Side-chain changes in an antibody against a putative Se/S carrier protein

The target is a putative Se/S carrier protein-like domain-containing protein from Fermentibacteria bacterium.

Target sequence, whose residues take no prefix: MADHLYMIFKSMTHVLSAERTARKSGIFCRMVPIPREISTDCGMCISVKTQDGPAFLDAVKEKGLEPERVEEHEGSGPKSRCYYS

Starting antibody Fv, with heavy (H:) and light (L:) chains each numbered sequentially: VH: EVQLQESGPSLVKPSQTLSLTCSVTGDSITNKYWSWIRKFPGNKLEYMGYINIDGDTDYHPSLKSRISITRDTSKNQYYLQLNSVTTEDTATYYCASGDLDVWGAGTTVTVSS VL: DIVLTQSPATLSVTPGDSVSLSCRASQSVIMFLHWYQQKSHESPRLLIKYANQLESGIPSRFSGSGSGTDFTLSINSVETEDFGMYFCQQDPRLIKTFGGGTKLEIK

Computed backbone of the complex, before any changes:
Amino acid sequence: MADHLYMIFKSMTHVLSAERTARKSGIFCRMVPIPREISTDCGMCISVKTQDGPAFLDAVKEKGLEPERVEEHEGSGPKSRCYYS
Amino acid sequence: EVQLQESGPSLVKPSQTLSLTCSVTGDSITNKYWSWIRKFPGNKLEYMGYINIDGDTDYHPSLKSRISITRDTSKNQYYLQLNSVTTEDTATYYCASGDLDVWGAGTTVTVSS
Amino acid sequence: DIVLTQSPATLSVTPGDSVSLSCRASQSVIMFLHWYQQKSHESPRLLIKYANQLESGIPSRFSGSGSGTDFTLSINSVETEDFGMYFCQQDPRLIKTFGGGTKLEIK
Repeated sequence: MADHLYMIFKSMTHVLSAERTARKSGIFCRMVPIPREISTDCGMCISVKTQDGPAFLDAVKEKGLEPERVEEHEGSGPKSRCYYS
Repeated sequence: EVQLQESGPSLVKPSQTLSLTCSVTGDSITNKYWSWIRKFPGNKLEYMGYINIDGDTDYHPSLKSRISITRDTSKNQYYLQLNSVTTEDTATYYCASGDLDVWGAGTTVTVSS
Repeated sequence: DIVLTQSPATLSVTPGDSVSLSCRASQSVIMFLHWYQQKSHESPRLLIKYANQLESGIPSRFSGSGSGTDFTLSINSVETEDFGMYFCQQDPRLIKTFGGGTKLEIK
């Protein structure tokens, strides 16, 4: 089992709302760029430890926020640096 | 304690619109998101869609062209409208909390001439 | 769409038997698979969340396991009140899908 999950939402508004909701519930998460191997769209998603996945989902679902896609990833070390700059 | 109850017609003719009401007690419908699910003859379940705390909706792709979920916060009710029904829409319809842990009793709707 | 395939379609057992019900996903759902029971004339009841988290009020003879694409609901020593339909359900997709169900019936 990978040690982190990418939570991919359908809009930036949903990502911001999901991050705020999770943090208010005491769940640590990070807003990170969506890796290119997952999506060719430029955008942000939320990274959370796999063990916190269920609690994160419960918190955001209560507000009617559901990720459209969840992907596994290994730690905080993506294969390449973000190239938005 | 949250309770949900479906109401509406038990018989609808083909090509007409099916309209159902879910009455919610024990919580405000603006505090949670709420779902519609149906169970076909033969025990197959289909998640139809939801309405969230902001009133935004999303629907099963096969239903998007003919489904509408709405709410009336003053009555603490939310609604299902399914247009252009056929006999294949014959099912038991359930309302449920968004995480599907609390369900209504269900209402059986038959689509028949 | 993620298709959930449950097997067997019907499982006939005697009270006291221990059984396992299978749910297979067409693509990985990680641990995001849930189990419901529906008895005759009742609405569905959530048994297990996130593959293995037993819901409050559900007897400890129920347990869940698996991750990725292969999941199992186990009932240790079936009791007469356990007969009925069992469904698996996945998220975190925007629209949830259910498996076709397994009917647990008395032999």

Nothing here is measured in a laboratory: the structures and binding effects are all computational predictions.

We begin in CDR-L2 with Y to M at position L:50, and predicted affinity decreases relative to the starting design, our first parent. The tyrosine lies against P54, L57 and D58 on a target helix and hydrogen bonds to D58. Methionine still reaches P54 and L57, but it has no hydroxyl to offer the aspartate. Losing that polar link probably accounts for the drop, and we keep the tyrosine.

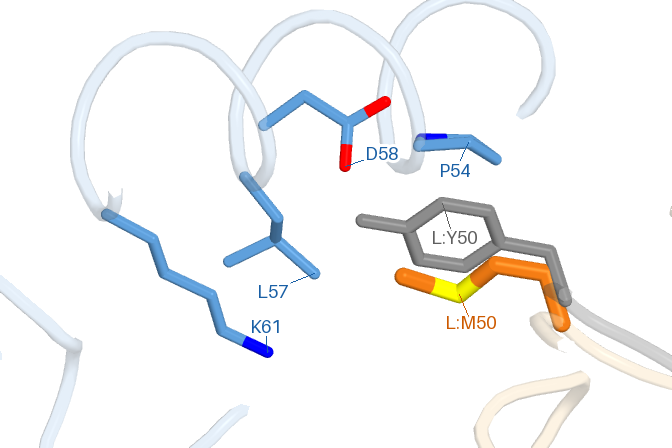
Y to M at L:50 beside target P54, L57, D58 and K61, with the old side chain in gray, the new one in orange and the target's residues in blue. In every panel, a dashed line is a polar contact in that particular model; only those that persist from model to model count as bonds in the text.

In CDR-L3, P to Y at position L:92 is inferior by the score. The proline rests on L57 and V70. Tyrosine keeps V70 and forms hydrogen bonds to its backbone and to E71, but lets go of L57. Elsewhere, H:D56 picks up K10, and L:L94 meets E66 and P67. So we have new contacts and still a poorer result, perhaps because the large ring shifts how the loop sits. The parent stays.

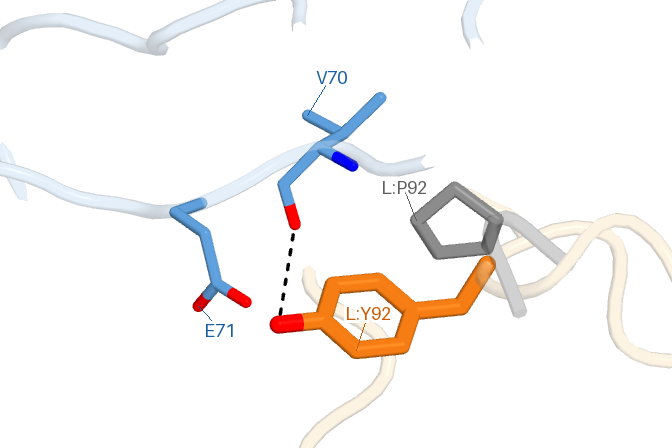
P to Y at L:92 with target V70 and E71, the old binder laid onto the new pose.

Next comes F to Y at position L:32, in CDR-L1, which is predicted to be damaging. Both rings sit against L5, L57 and V70, an entirely hydrophobic group, and the added hydroxyl finds no hydrogen bond there. Burying it unpaired is a likely cost. L:L94 gains contact with E66, but L:R93 also comes up against the like-charged R69, which may add to the penalty. Phenylalanine remains.

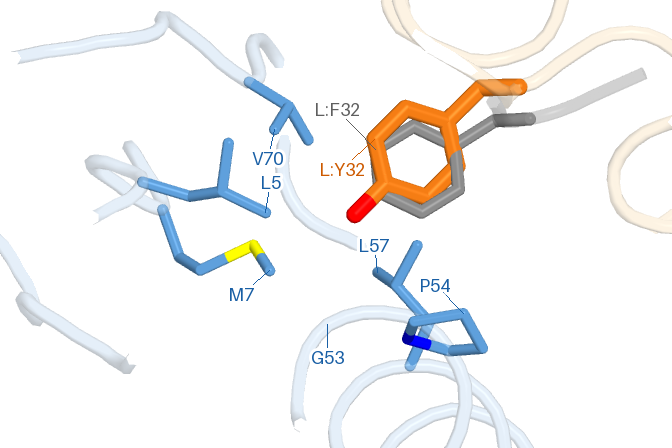
F to Y at L:32 among target L5, M7, G53, P54, L57 and V70.

Over in CDR-H2, I to V at position H:53 is predicted to be tolerated, with no real gain or loss. Isoleucine contacts K63, whereas the shorter valine contacts neighboring G64. Around it, H:N31 makes a backbone hydrogen bond with G64, H:D56 pairs with K10 and L:L94 meets E66, while L:P92 slips off V70. Either branched hydrophobic side chain seems to serve, and we continue with isoleucine.

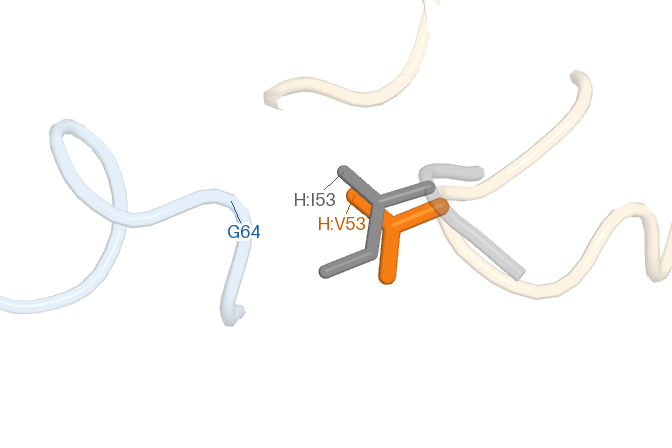
I to V at H:53 near target G64, the old binder laid onto the new pose.

With M to V at position L:31, in CDR-L1, predicted affinity decreases sharply. The parent's methionine lies across T50 and P54. The valine variant cannot be placed reliably on the target, so we have no new contacts to read. One plausible explanation is that a short, branched side chain cannot cover the surface that a long, flexible one reaches. We discard the change.

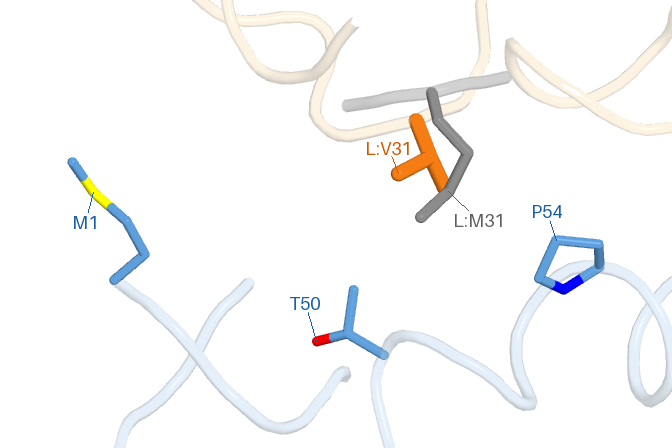
M to V at L:31 with target M1, T50 and P54.

One residue earlier, I to Y at position L:30 is inferior to the parent by the score. Isoleucine touches L5 and E72. Tyrosine leaves L5 for E71 and E72, hydrogen bonding to E71 and to the backbone of E72. Exposed hydrogen bonds compete with water and often earn little, so they may not repay the lost hydrophobic contact. Isoleucine stays.

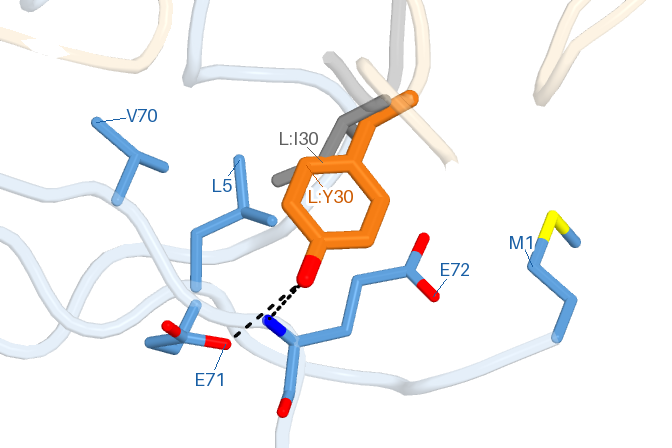
I to Y at L:30 with target M1, L5, V70, E71 and E72.

The round with R to L at position L:93, in CDR-L3, leaves predicted affinity essentially unchanged. Arginine only grazes E68 and R69, and leucine makes similarly faint contact with E68 and V70. Neither is much engaged in this pose, which may be why removing a charge matters so little. The parent keeps its arginine.

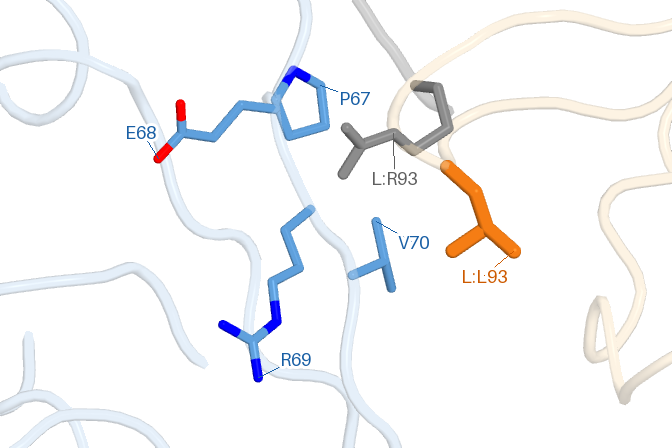
R to L at L:93 alongside target P67, E68, R69 and V70.

Back in CDR-H2, N to D at position H:52 is predicted to be advantageous. Asparagine merely brushes G64, but aspartate, almost the same shape and negatively charged, forms a salt bridge with K10. H:D54 and H:D56 now pair with that lysine too. In the light chain, L:L94 gains E66 and L:P92 loses its packing against V70. The likely benefit is an acidic cluster gathered around a positive charge on the target. This design becomes the parent.

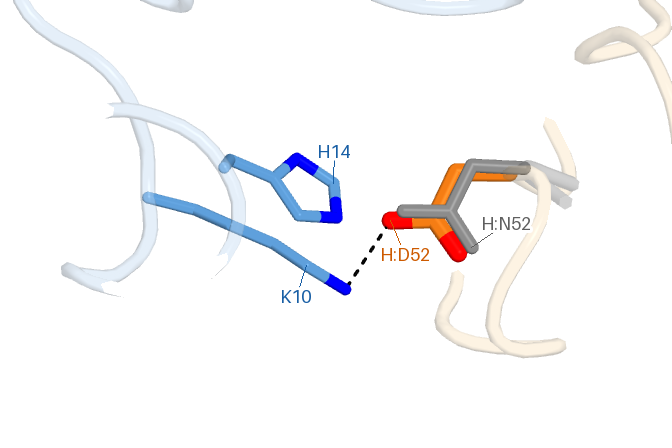
N to D at H:52 with target K10 and H14, the old binder laid onto the new pose.

On this new parent we see F to Y at position L:32 again, and it is far inferior by the score. The ring still meets L5, L57 and V70. H:Y33 gains contact with G64, but the backbone hydrogen bond that L:P92 makes with V70 in this parent disappears. Seeing the penalty in both backgrounds strengthens the inference that the hydrophobic patch has no use for a hydroxyl. We keep phenylalanine.

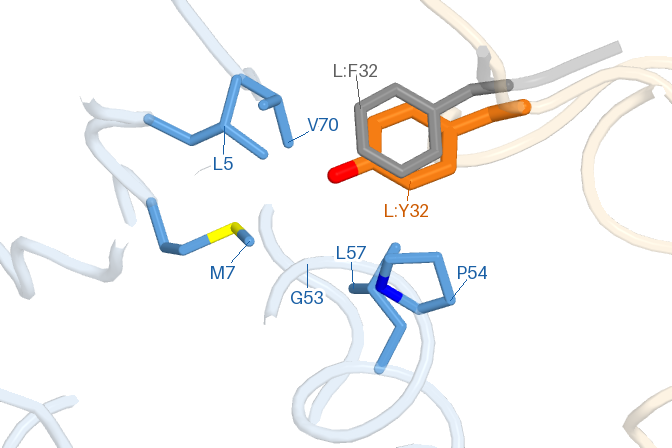
F to Y at L:32 in the H:D52 background, with target L5, M7, G53, P54, L57 and V70.

For P to V at position L:92, predicted affinity increases. Both residues make the same backbone hydrogen bond with V70, so the contacts do not explain the gain. Valine may let the loop settle more comfortably against the target strand while staying compact, unlike the tyrosine we saw here earlier. We carry L:V92 forward along with H:D52.

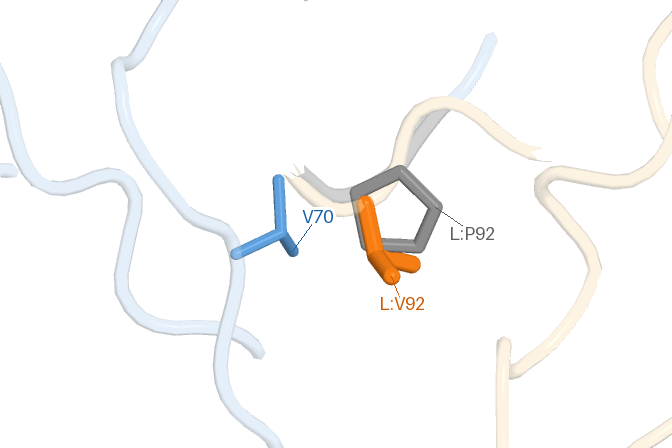
P to V at L:92 next to target V70.

Further along CDR-L3, K to H at position L:96 is predicted to be damaging. Lysine forms a salt bridge with E66. Histidine keeps a hydrogen bond to that glutamate, but it is shorter and mostly uncharged at neutral pH, and L:L94 also loses touch with P67. The full positive charge appears to matter, so lysine stays.

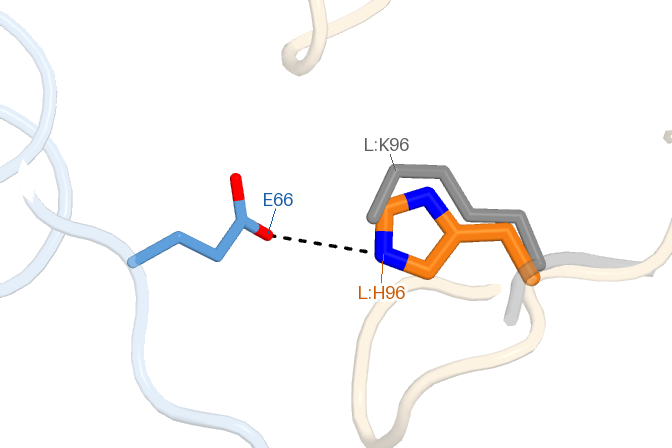
K to H at L:96 facing target E66.

In CDR-H1, N to S at position H:31 scores about level with the parent. Both small polar residues only skim K63 and G64. There seems to be little for either side chain to do at this edge of the interface, and we leave the asparagine in place.

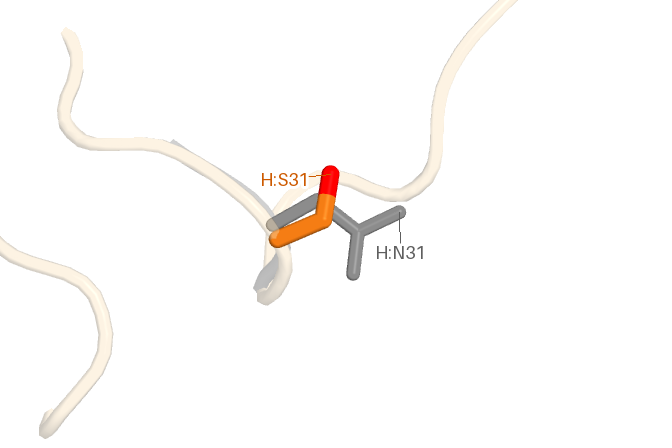
N to S at H:31, with no target residue close enough to be drawn.

We return to CDR-H2 for I to Q at position H:53, where predicted affinity decreases steeply. In the current parent, isoleucine sits against H14 and G64. With glutamine, the modelling yields no trustworthy arrangement of the complex. Since valine was tolerated in an earlier parent, the position probably favors a branched hydrophobic group over a longer polar one. The change is dropped.

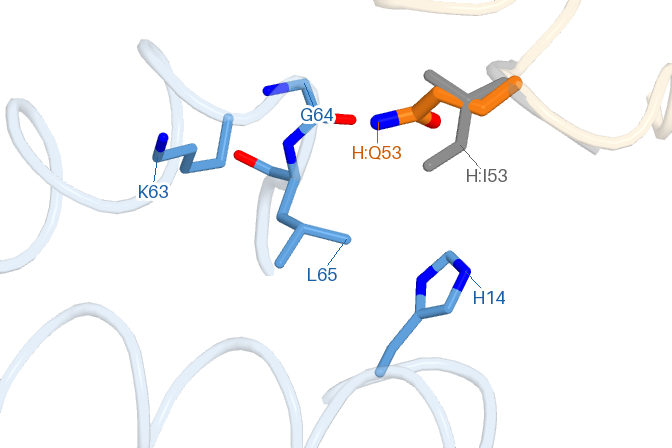
I to Q at H:53 with target H14, K63, G64 and L65, the variant laid onto the earlier design's pose.

Now take F to Q at position L:32, which is predicted to be severely damaging. The phenylalanine covers L5, L57 and V70, and without it the antibody's placement becomes uncertain. We cannot inspect the new contacts, but a flexible polar amide would be a poor substitute for a flat ring on that hydrophobic surface. The parent is retained.

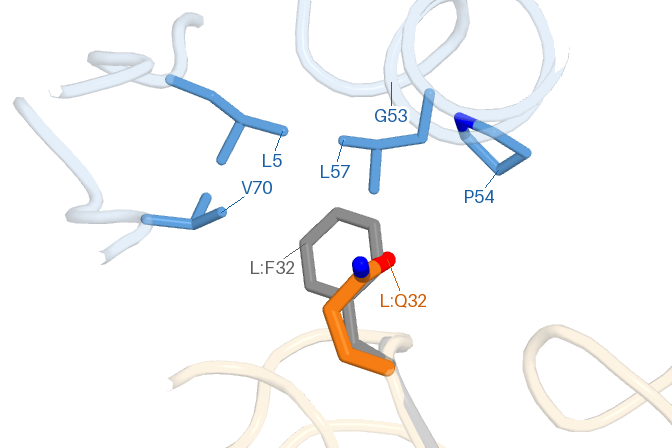
F to Q at L:32 with target L5, G53, P54, L57 and V70, the variant laid onto the earlier design's pose.

At the same site, F to W at position L:32 is far inferior by the score. Tryptophan keeps L5, L57 and V70 and extends to M7 and G53, but L:L94 loses its backbone hydrogen bond with E68. The larger ring may wedge the neighboring CDR-L3 out of position. Together with tyrosine and glutamine, this suggests that the patch is particular about both size and polarity, and phenylalanine stays.

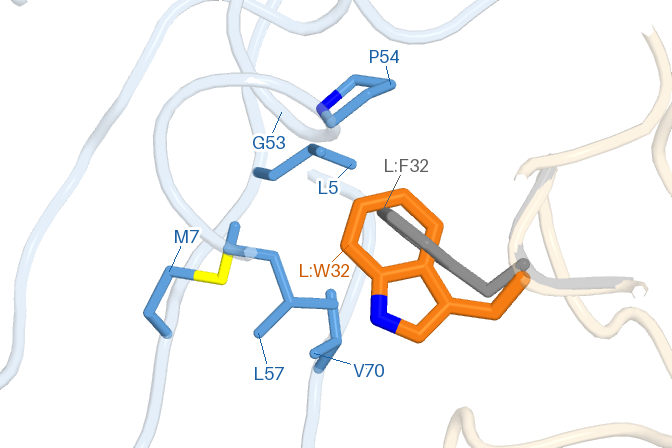
F to W at L:32 among target L5, M7, G53, P54, L57 and V70.

Predicted affinity decreases greatly with Y to F at position L:50. The tyrosine lies on P54, L57 and D58, and the change removes only the hydroxyl that hydrogen bonds to D58, yet no dependable model of the complex emerges. Methionine lacked that group as well, so both results point to the hydrogen bond, although this one gives us no structure to check. We keep tyrosine.

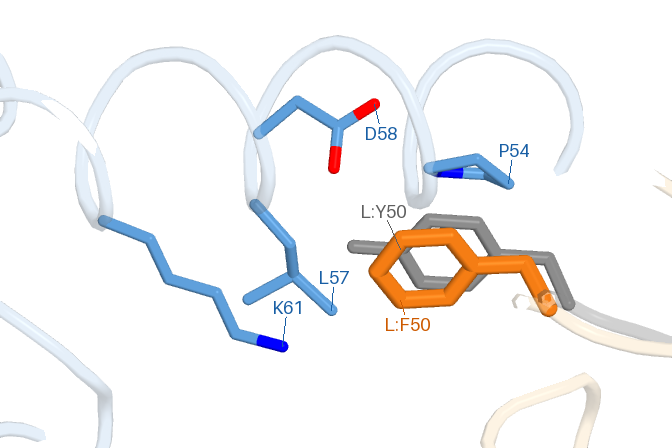
Y to F at L:50 with target P54, L57, D58 and K61, the variant laid onto the earlier design's pose.

In CDR-L3, L to H at position L:94 is predicted to be tolerated, scoring much like the parent. Leucine contacts E66, P67 and E68 and makes a backbone hydrogen bond with E68. Histidine gives up P67 but preserves the rest. A bond between backbones needs no particular side chain, which may explain the indifference. Leucine remains.

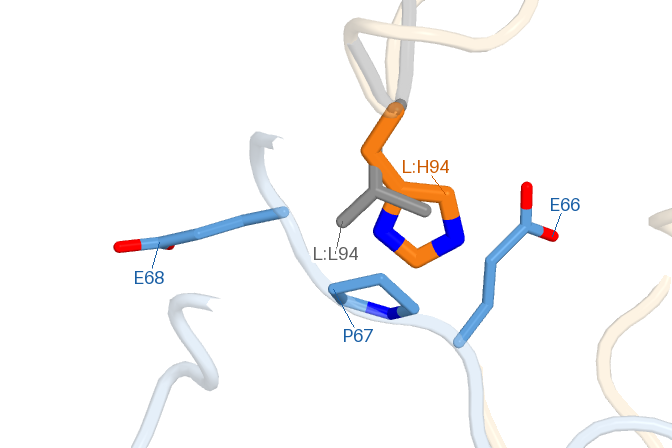
L to H at L:94 beside target E66, P67 and E68.

In CDR-H3, D to S at position H:99 is superior by the score. The aspartate presses against K61 without forming a salt bridge, and the smaller serine hardly reaches it. H:Y33 gains G64 while losing a hydrogen bond to E66, and L:F32 gains P54. Removing an acid beside a lysine is not an obvious way to improve things, but it may relieve crowding or the cost of burying a poorly paired charge. We adopt the change.

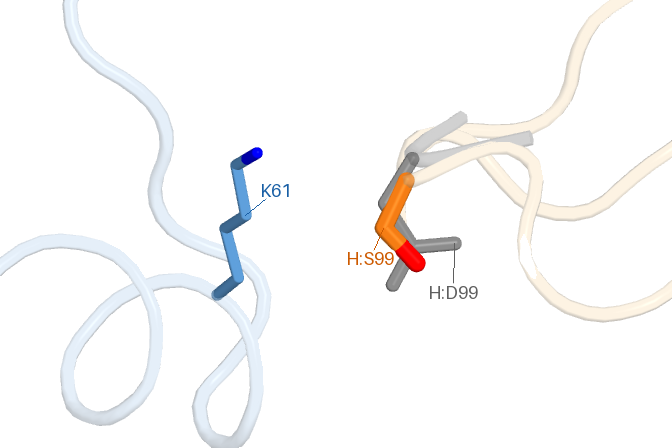
D to S at H:99 near target K61.

That gives us the best design of the run, carrying H:D52, L:V92 and H:S99. It is far superior to the start by the score, and its interface is predicted with confidence.

Final sequence: VH: EVQLQESGPSLVKPSQTLSLTCSVTGDSITNKYWSWIRKFPGNKLEYMGYIDIDGDTDYHPSLKSRISITRDTSKNQYYLQLNSVTTEDTATYYCASGSLDVWGAGTTVTVSS VL: DIVLTQSPATLSVTPGDSVSLSCRASQSVIMFLHWYQQKSHESPRLLIKYANQLESGIPSRFSGSGSGTDFTLSINSVETEDFGMYFCQQDVRLIKTFGGGTKLEIK

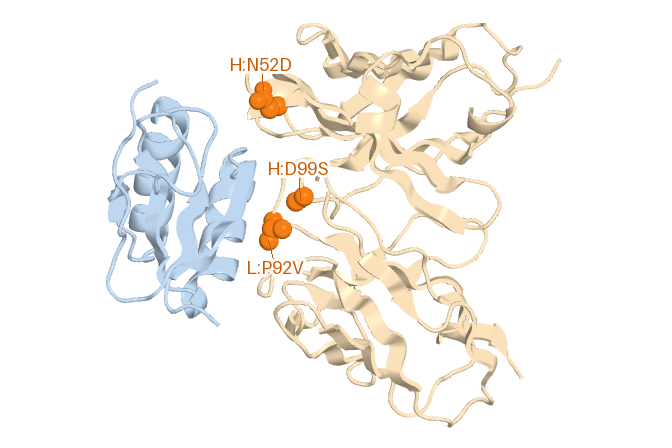
The whole final complex, with the target in pale blue, the binder in pale orange and the side chains that differ from the start as orange spheres.

So what does this target want from a binder? The predictions favor a hydrophobic center, with phenylalanine at L:32 on L5, L57 and V70, flanked by isoleucine at L:30 reaching L5 and methionine at L:31 across T50 and P54. They favor tyrosine at L:50, whose hydroxyl meets D58. In CDR-L3, a compact valine at L:92 is preferred, and the backbone there and at L:94 bonds to the target strand at V70 and E68. In the heavy chain, H:53 suits a branched hydrophobic residue, and H:99 does better with serine than aspartate.

Around that center, the predictions favor matched charges: aspartate at H:52 joining H:D54 and H:D56 around K10, and lysine at L:96 opposite E66. The final model also pairs L:K49 with D58 and L:D91 with K61 and rests H:Y33 on G64, L65 and E66, though those binder positions are never varied. H:31, L:93 and L:94 each tolerate the substitution tried.

The changes to avoid, on these predictions, are added polarity or bulk at L:32, glutamine at H:53, valine at L:31, and loss of the hydroxyl at L:50 or the charge at L:96. Tyrosine at L:30 or L:92 is also disfavored despite its new hydrogen bonds. On this surface, the models seem to reward a side chain that fits its patch over one that simply touches more of the target.